# Editing a minibinder against a YbaK-family protein

The target is a YbaK/aminoacyl-tRNA synthetase-associated domain-containing protein, and the binder has 71 residues. Every structure and binding outcome here comes from computation, with nothing measured.

Target sequence: MSYNVAEVLFKEEKTMNKQQIYYMLDHNGYNYFSVDHPAVFTIEEMENCNLPYMEYVAKNLFLRDDKKEHYYLVVMTHDKSADLKKLKDVIGSRKLSFASEVDLAIKLDLIKGSVTPLGILNDEDRSVEVIIDNDIMNNEKVGVHPNTNEASVWLSPMDMVKIIEDHGNKIKFIDIPKAG

Starting binder: MNLDPRDPEDREIKRQIFGRISDIYARQGYPRLTPEGEARLAEVRTAEELEAVISEFAVANRRAAGGKPPF

The two are predicted to dock like this:
């Protein structure tokens, strides 16, 4: 089993939910726009919500290697594919697969459908490496979930990076090939 | 990791994982993972089996909550 017993047995006192994300953003003076919407579990469902700034919605993948020793949260533009073989080569990892529902809950306090870089704030061990598509950094905004799939938040990519850096996780910027 | 059903610590680890995931769903207004999962969890012996059981019930709960259109 790859799960850390301490992670399982000792639930941390503070988790970052939607309201605590908004409080953090407000308290630190980050500019953001947020929308509540029905729960979405796929990009297709999200497209049906007629949200503003959909061109800036990120595709977020939570991945693990084949030994379940290294975990990656990949943030990419939504026009790119989840080609794990290409991602492996660009990241320089072992063979990748999608992390499980259990991994999401234990490491990020998330369910599938709400994978987001803001979940990193629940990664108390700073064990998840964040991989950012350079094309995200070229956009005015990035749209992500505030740790729930019933809302979306848009903020500058630089502010997203600062939030992750301030929390203390490793960040790597890579060029992710377009689908094709 | 071995999740021996006869080992109290291993039983508690399984219960804690299931409970955490169920609590996350409840906080977002979704149904808790089903009680049927507890009987299956009692017999799980590996991490891979645990992930499979949790994933199956998580998918079922999301579908019951309308995570997909009915058509």
């Amino acid at each position: 089993m790859s799960y850390n017993v301490a992670e399982v047995l000792f639930k941390e006192e503070k988790t970052m939910n939607k309201q605590q994300i908004y409080y953090m953003l407000d308290h630190n003076g980050y500019n953001y726009f947020s929308v509540d919407h029905p729960a979405v579990f796929t990009i297709e469902e999200m497209e049906n919500c007629n949200l503003p700034y959909m061109e800036y919605v990120a595709k977020n993948l939570f991945l693990r290697d084949d030994k379940k020793e290294h975990y990656y949260l990949v943030v990419m533009t939504h026009d790119k594919s989840a080609d794990l073989k290409k991602l492996k080569d660009v990241i320089g990892s072992r063979k990748l697969s999608f992390a499980s529902e259990v991994d999401l809950a234990i490491k990020l306090d998330l369910i599938k459908g709400s994978v987001t870089p803001l979940g990193i704030l629940n990664d108390e061990d700073r064990s998840v490496e964040v991989i950012i598509d350079n094309d995200i950094m070229n956009n005015e905004k990035v749209g992500v979930h505030p740790n729930t799939n019933e809302a979306s938040v848009w903020l500058s990519p630089m502010d997203m990076v600062k939030i992750i850096e301030d929390h203390g996780n490793k960040i790597k910027f890579i060029d992710i090939p377009k689908a094709g | 990791m071995n999740l021996d059903p006869r080992d109290p610590e291993d039983r508690e680890i399984k219960r804690q994982i299931f409970g955490r995931i169920s609590d996350i769903y409840a906080r977002q207004g979704y149904p808790r993972l089903t009680p049927e999962g507890e009987a299956r969890l009692a017999e799980v012996r590996t991490a891979e089996e645990l992930e499979a059981v949790i994933s199956e019930f998580a998918v079922a709960n999301r579908r019951a909550a309308g995570g997909k259109p009915p058509f």

The starting design leans on the target mainly with helices 1 and 3. Along helix 1, binder Ile13, Ile17, Ile21 and Ile24 cover a largely hydrophobic strip that includes target Val8, Val102, Ala105, Ile106 and Ile111. Helix 3 adds salt bridges from binder Glu48, Glu51 and Arg62 to target Lys68, Arg64 and Glu101, respectively.

Each trial edits the binder and is compared with the parent sequence, meaning the best design so far.

## Trial 1

Problem: Is Y30L+I54L predicted to be worthwhile for binding?

Solution: Probably not; binding is predicted to fall sharply. In the parent, binder Tyr30 reaches from a loop to target Phe41, while Ile54 on helix 3 rests against target Glu101 and Val102. The variant has no reliable pose. Leucine keeps hydrophobic character but lacks tyrosine's ring and branches differently from isoleucine, so either fit could suffer. The starting design remains the parent.

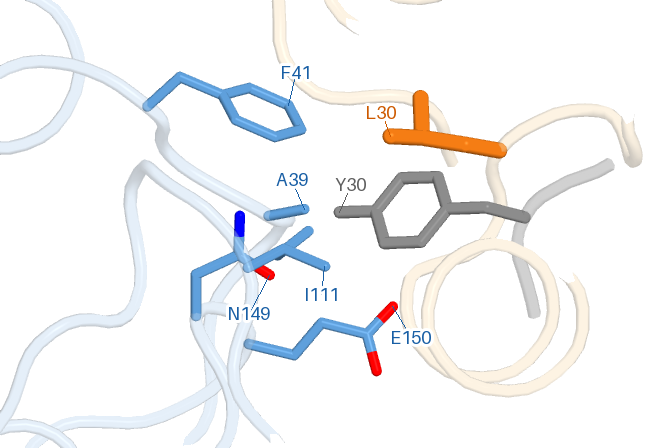
Y30L near target Phe41 and Ile111, with the old side chain gray, the new one orange and target residues blue. The close-ups each come from a single predicted structure, whose polar contacts are dashed; a bond that most other predictions lack is treated as absent in the text.

## Trial 2

Problem: What is the expected binding outcome of Y25L+I54Q?

Solution: Probably much weaker binding, so the pair is dropped. Binder Tyr25, on helix 1, hydrogen-bonds to target Glu101 and lies against target Ile111. Leucine cannot make that bond, and glutamine at 54 puts a polar group where isoleucine covers target Val102. Either could matter, but the model cannot place this variant with confidence.

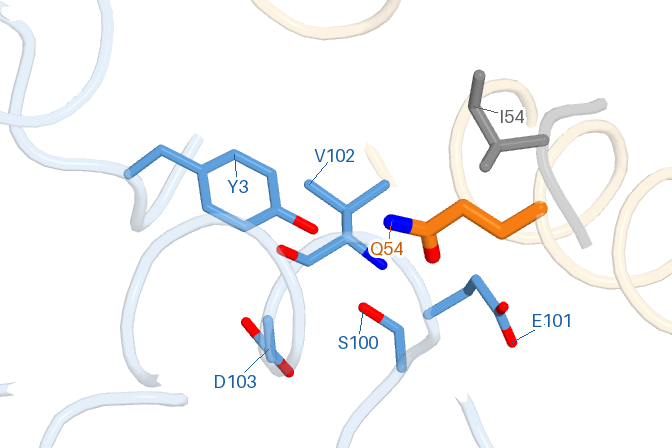
I54Q, overlaid on the parent's pose, near target Glu101 and Val102.

## Trial 3

Problem: Assume M1I+R62A is introduced. Is binding predicted to drop?

Solution: Yes, it is predicted to drop steeply, and the parent stands. The binder's terminal Met1 touches the target's own Met1. Binder Arg62 contacts target Phe41 and forms a salt bridge with Glu101. Alanine has neither that reach nor that charge, a plausible cause, although no dependable pose emerges and the edits are not tested separately.

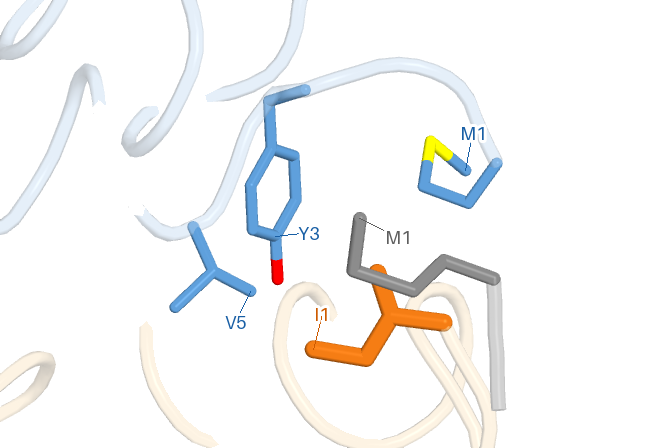
M1I beside target Met1, Tyr3 and Val5.

## Trial 4

Problem: For Y25D+E51G, which way is binding predicted to move?

Solution: Far downward in the prediction, and neither edit is kept. Binder Glu51 pairs with target Arg64, hydrogen-bonds to Tyr3 and Ser100, and touches Val102, though it also sits near the like-charged Asp103. Glycine removes that whole side chain and may loosen helix 3. Aspartate at 25 would bring negative charge toward target Glu101. These remain inferences, since the variant's placement is uncertain.

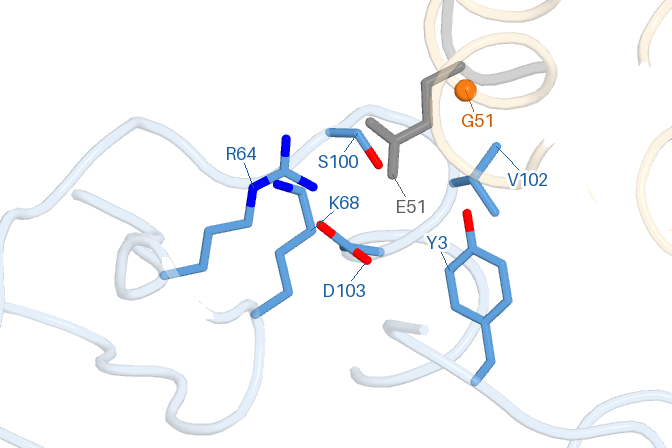
E51G near target Tyr3, Arg64 and Ser100.

## Trial 5

Problem: Would I13V+E51Q be worth making, going by the prediction?

Solution: Probably not; a large loss of binding is predicted, so the parent is retained. Valine shortens binder Ile13, which meets target Val8. Glutamine preserves the size of binder Glu51 and can still hydrogen-bond, but cannot form its salt bridge to target Arg64. That charge may be important, though without a trustworthy pose or a single-edit variant the blame stays shared.

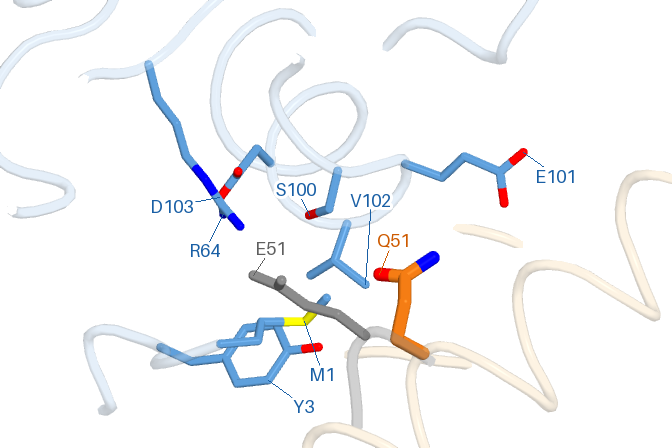
E51Q among target Tyr3, Arg64, Ser100 and Asp103.

## Trial 6

Problem: What binding outcome is expected for I21H+E51R?

Solution: Probably greatly diminished binding, and the edits are set aside. Binder Ile21 sits on target Val102 and Ala105, a nonpolar patch that seems ill suited to histidine. Arginine at 51 could complement target Asp103, but would face the positive Arg64. The model finds no convincing arrangement. All three replacements of binder Glu51 fare badly, each alongside another edit.

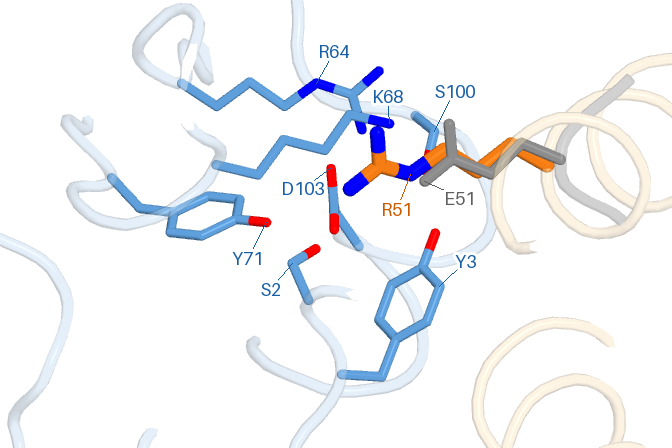
E51R, overlaid on the parent's pose, near target Arg64, Lys68 and Asp103.

## Trial 7

Problem: Suppose E12F+Q28R is introduced. Is a drop in binding predicted?

Solution: Yes, a drop is predicted, leaving the parent in place. Binder position 12 only grazes target Leu9 as either residue. Arg28, on helix 1, keeps glutamine's contact with target Ile111 but trades Thr148 for a hydrogen bond to the Asn147 backbone. Binder Ile17 gains target Tyr3, yet both Ile17 and Arg20 lose target Ile106, and Arg20 loses its bond to the target Glu7 backbone. The losses may outweigh the gains.

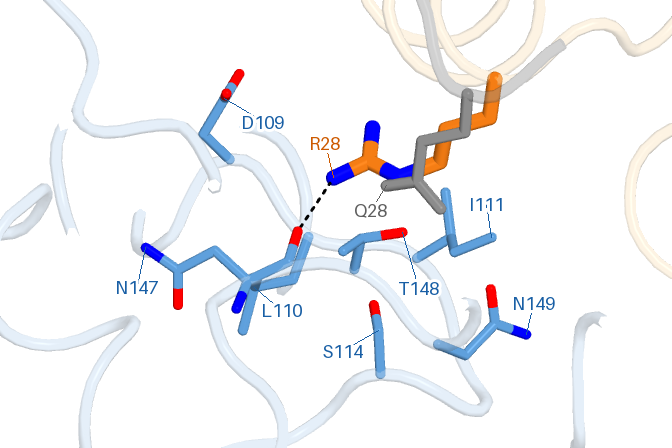
Q28R near target Ile111, Asn147 and Thr148.

## Trial 8

Problem: Give the predicted direction of any binding change for E9K+Q28G.

Solution: Steeply downward, by prediction, so neither edit carries forward. Binder Glu9 only brushes target Val5, and lysine reverses its charge. Glycine removes the side chain with which binder Gln28 meets target Ile111 and Thr148, and it tends to destabilize helices. With no credible pose, neither effect can be singled out.

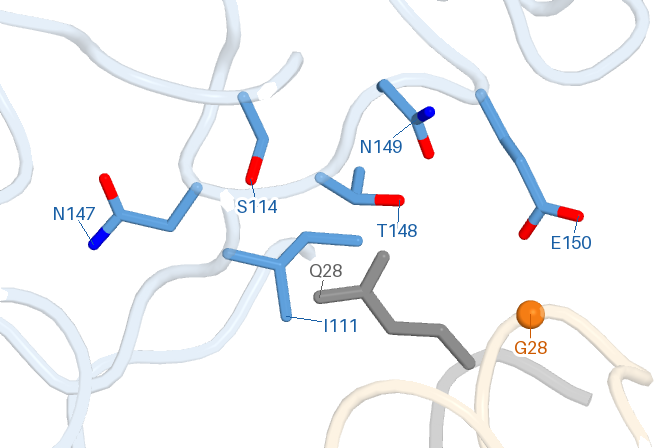
Q28G beside target Ile111, Thr148 and Asn149.

## Trial 9

Problem: Is E12I+A58Q expected to pay off?

Solution: Probably not; binding is predicted to weaken greatly, and the parent stays. Binder Glu12 has only marginal contact with target Leu9, whereas Ala58 on helix 3 lies against target Glu101. Glutamine may be too large for that space, but the variant's position is too uncertain to show a clash.

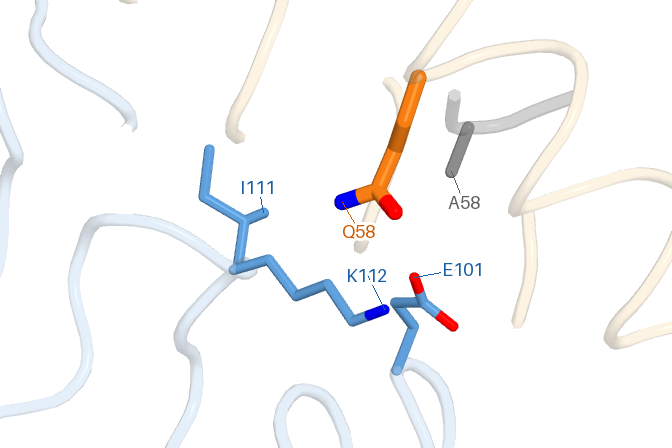
A58Q near target Glu101, Ile111 and Lys112.

## Trial 10

Problem: What is I24A+R62F expected to do to binding?

Solution: Probably diminish it, so the pair is discarded. Binder Ile24 nestles among target Ala105, Asp109, Leu110 and Ile111, while alanine scarcely reaches Asp109 and Ile111. Binder Phe62 retains the contact with target Phe41 but gives up the Glu101 salt bridge. A new bridge from binder Arg20 to target Asp109 apparently does not compensate.

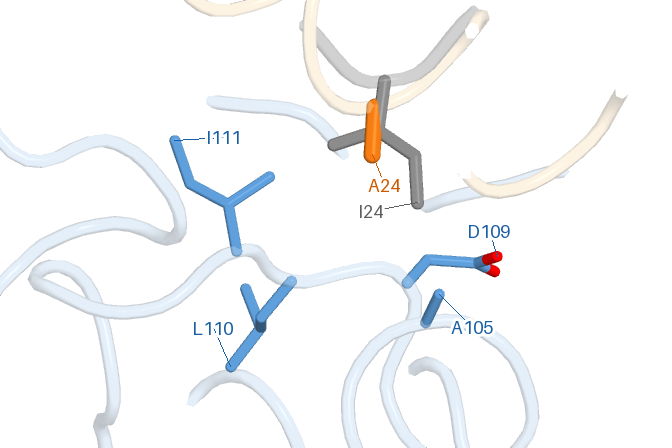
I24A facing target Ala105, Asp109, Leu110 and Ile111.

## Trial 11

Problem: If I13L+E48D is introduced, is binding predicted to drop?

Solution: No, it is predicted to rise, and this variant becomes the parent sequence. Binder Leu13 meets target Val5 where isoleucine meets Val8, and the shorter Asp48 preserves the salt bridge to target Lys68. The pose shifts: binder Arg20 gains a bridge to target Asp109 and loses its bond to the Glu7 backbone, while binder Ile17 leaves target Ile106. The new seating may explain the gain, but neither edit can be credited alone.

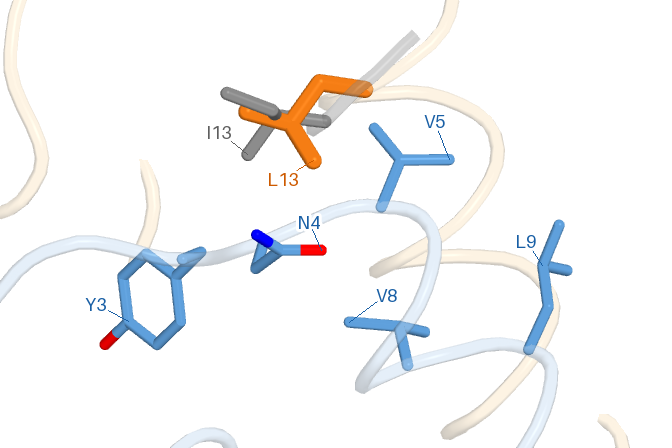
I13L near target Val5, Val8 and Leu9.

## Trial 12

Problem: In which direction is binding expected to change with S55D+K68R?

Solution: Upward: predicted binding improves, and both edits join the parent sequence. Binder Ser55 on helix 3 has no lasting target contact. Asp55 lies against target Glu101, hydrogen-bonds to its backbone and forms a salt bridge with Lys112. Binder loop position 68 only skims the target around Phe41 with either side chain, and binder Leu13 picks up target Asn4. Asp55 offers the likelier explanation, though it is not isolated.

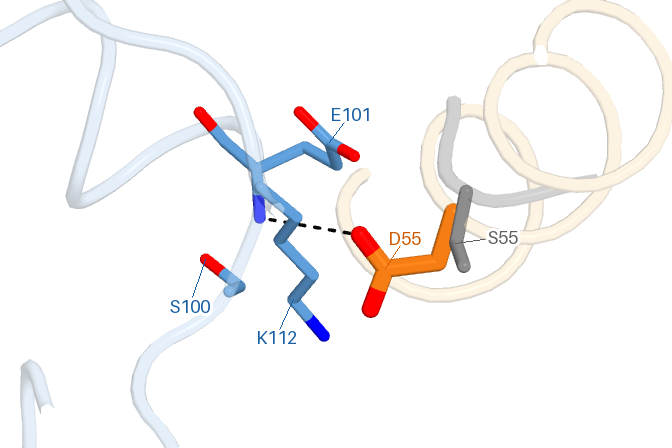
S55D beside target Ser100, Glu101 and Lys112.

## Trial 13

Problem: Does the prediction make R20Y+T34S worthwhile?

Solution: Probably, yes. A gain in binding is predicted, and the variant becomes the parent. Binder Arg20 now lies against target Val8, Lys11 and Glu12. Tyrosine keeps those contacts and adds packing on Ala105 and Ile106. It retains a hydrogen bond to the Ala105 backbone, loses one to the Val8 backbone, and swaps the Asp109 salt bridge for a hydrogen bond. The ring plausibly fills this partly nonpolar site better. Binder position 34 has no persistent target contact either way, though an indirect effect is possible.

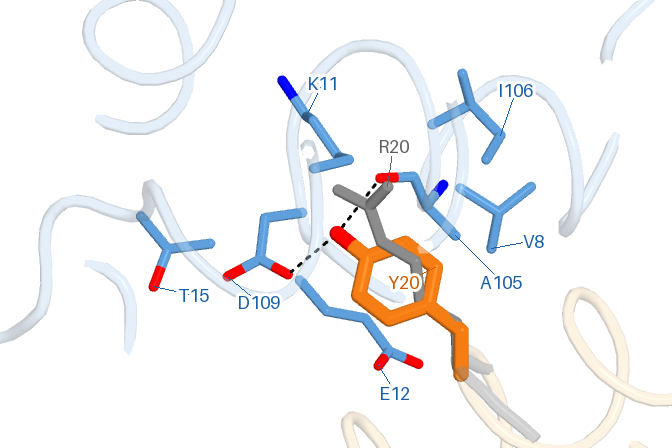
R20Y among target Val8, Lys11, Glu12, Ala105, Ile106 and Asp109.

## Trial 14

Problem: What is the expected effect of I24K+R68Q on binding?

Solution: Probably little change, so the parent is kept. Binder Lys24 loses target Ala105 but still lies along Asp109, Leu110 and Ile111, adding a salt bridge to Asp109. Its long carbon chain may substitute for isoleucine as alanine cannot. Binder Gln68 stays peripheral. Elsewhere, binder Ile21 and Gln28 gain contacts while Glu12 and Leu13 lose some near the target's N-terminus, perhaps evening things out.

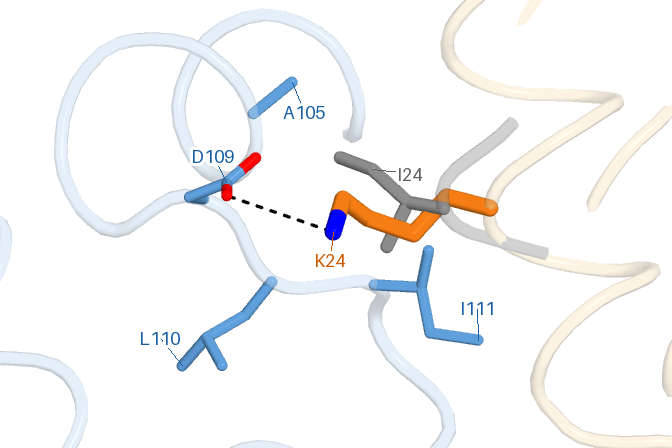
I24K near target Asp109, Leu110 and Ile111.

## Trial 15

Problem: Assume Q16M+I17V is introduced. Is binding predicted to fall?

Solution: No, it is predicted to stay about level, and the edits are not adopted. On helix 1, binder Met16 extends glutamine's contact with target Leu9 to Val5 and Val8. The smaller binder Val17 still reaches target Val102. The added contacts do not explain the flat result, unless the trimming at 17 offsets them.

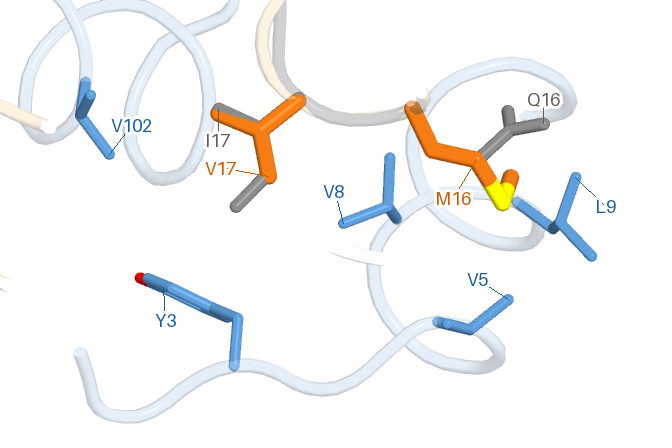
Q16M+I17V near target Val5, Val8, Leu9 and Val102.

## What the predictions favor

The best design comes from trial 13 and carries I13L+R20Y+T34S+E48D+S55D+K68R. It is predicted to bind far better than the start, with a confidently modelled interface.

Final binder: MNLDPRDPEDRELKRQIFGYISDIYARQGYPRLSPEGEARLAEVRTADELEAVIDEFAVANRRAAGGRPPF

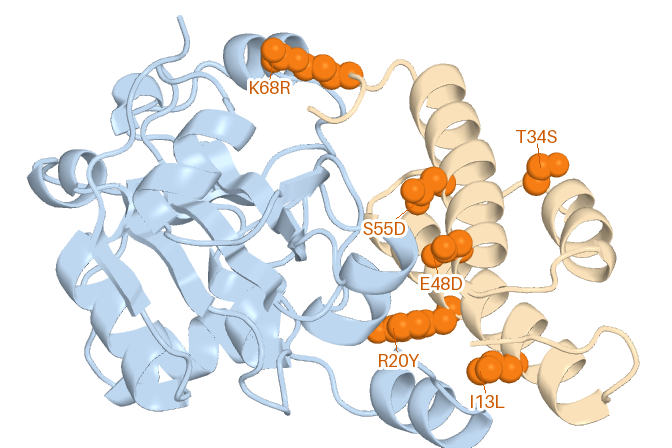
The final complex, with the target pale blue, the binder pale orange and side chains that differ from the start shown as orange spheres.

The predictions favor hydrophobic side chains at binder positions 13, 17, 21 and 54, covering target Val5, Val102 and Ala105. Position 24 suits a substantial side chain against target Leu110 and Ile111, either isoleucine or lysine. The favored design has tyrosines at 20, 25 and 30, reaching target Ile106 and Asp109, Glu101, and Phe41, respectively, and Gln28 against the target loop around Thr148.

Helix 3 supplies complementary charge: acids at binder 48 and 51 face target Lys68 and Arg64, and Arg62 pairs with target Glu101. Binder Asp55 holds the Glu101 backbone, although its bridge to Lys112 is absent from the final model.

Because every edit comes paired, the cautions are tentative. The predictions argue against removing the acid at binder 51 or the arginine at 62, replacing Tyr25, Gln28, Tyr30 or Ile54, putting histidine at 21, shrinking 24 to alanine, or enlarging Ala58.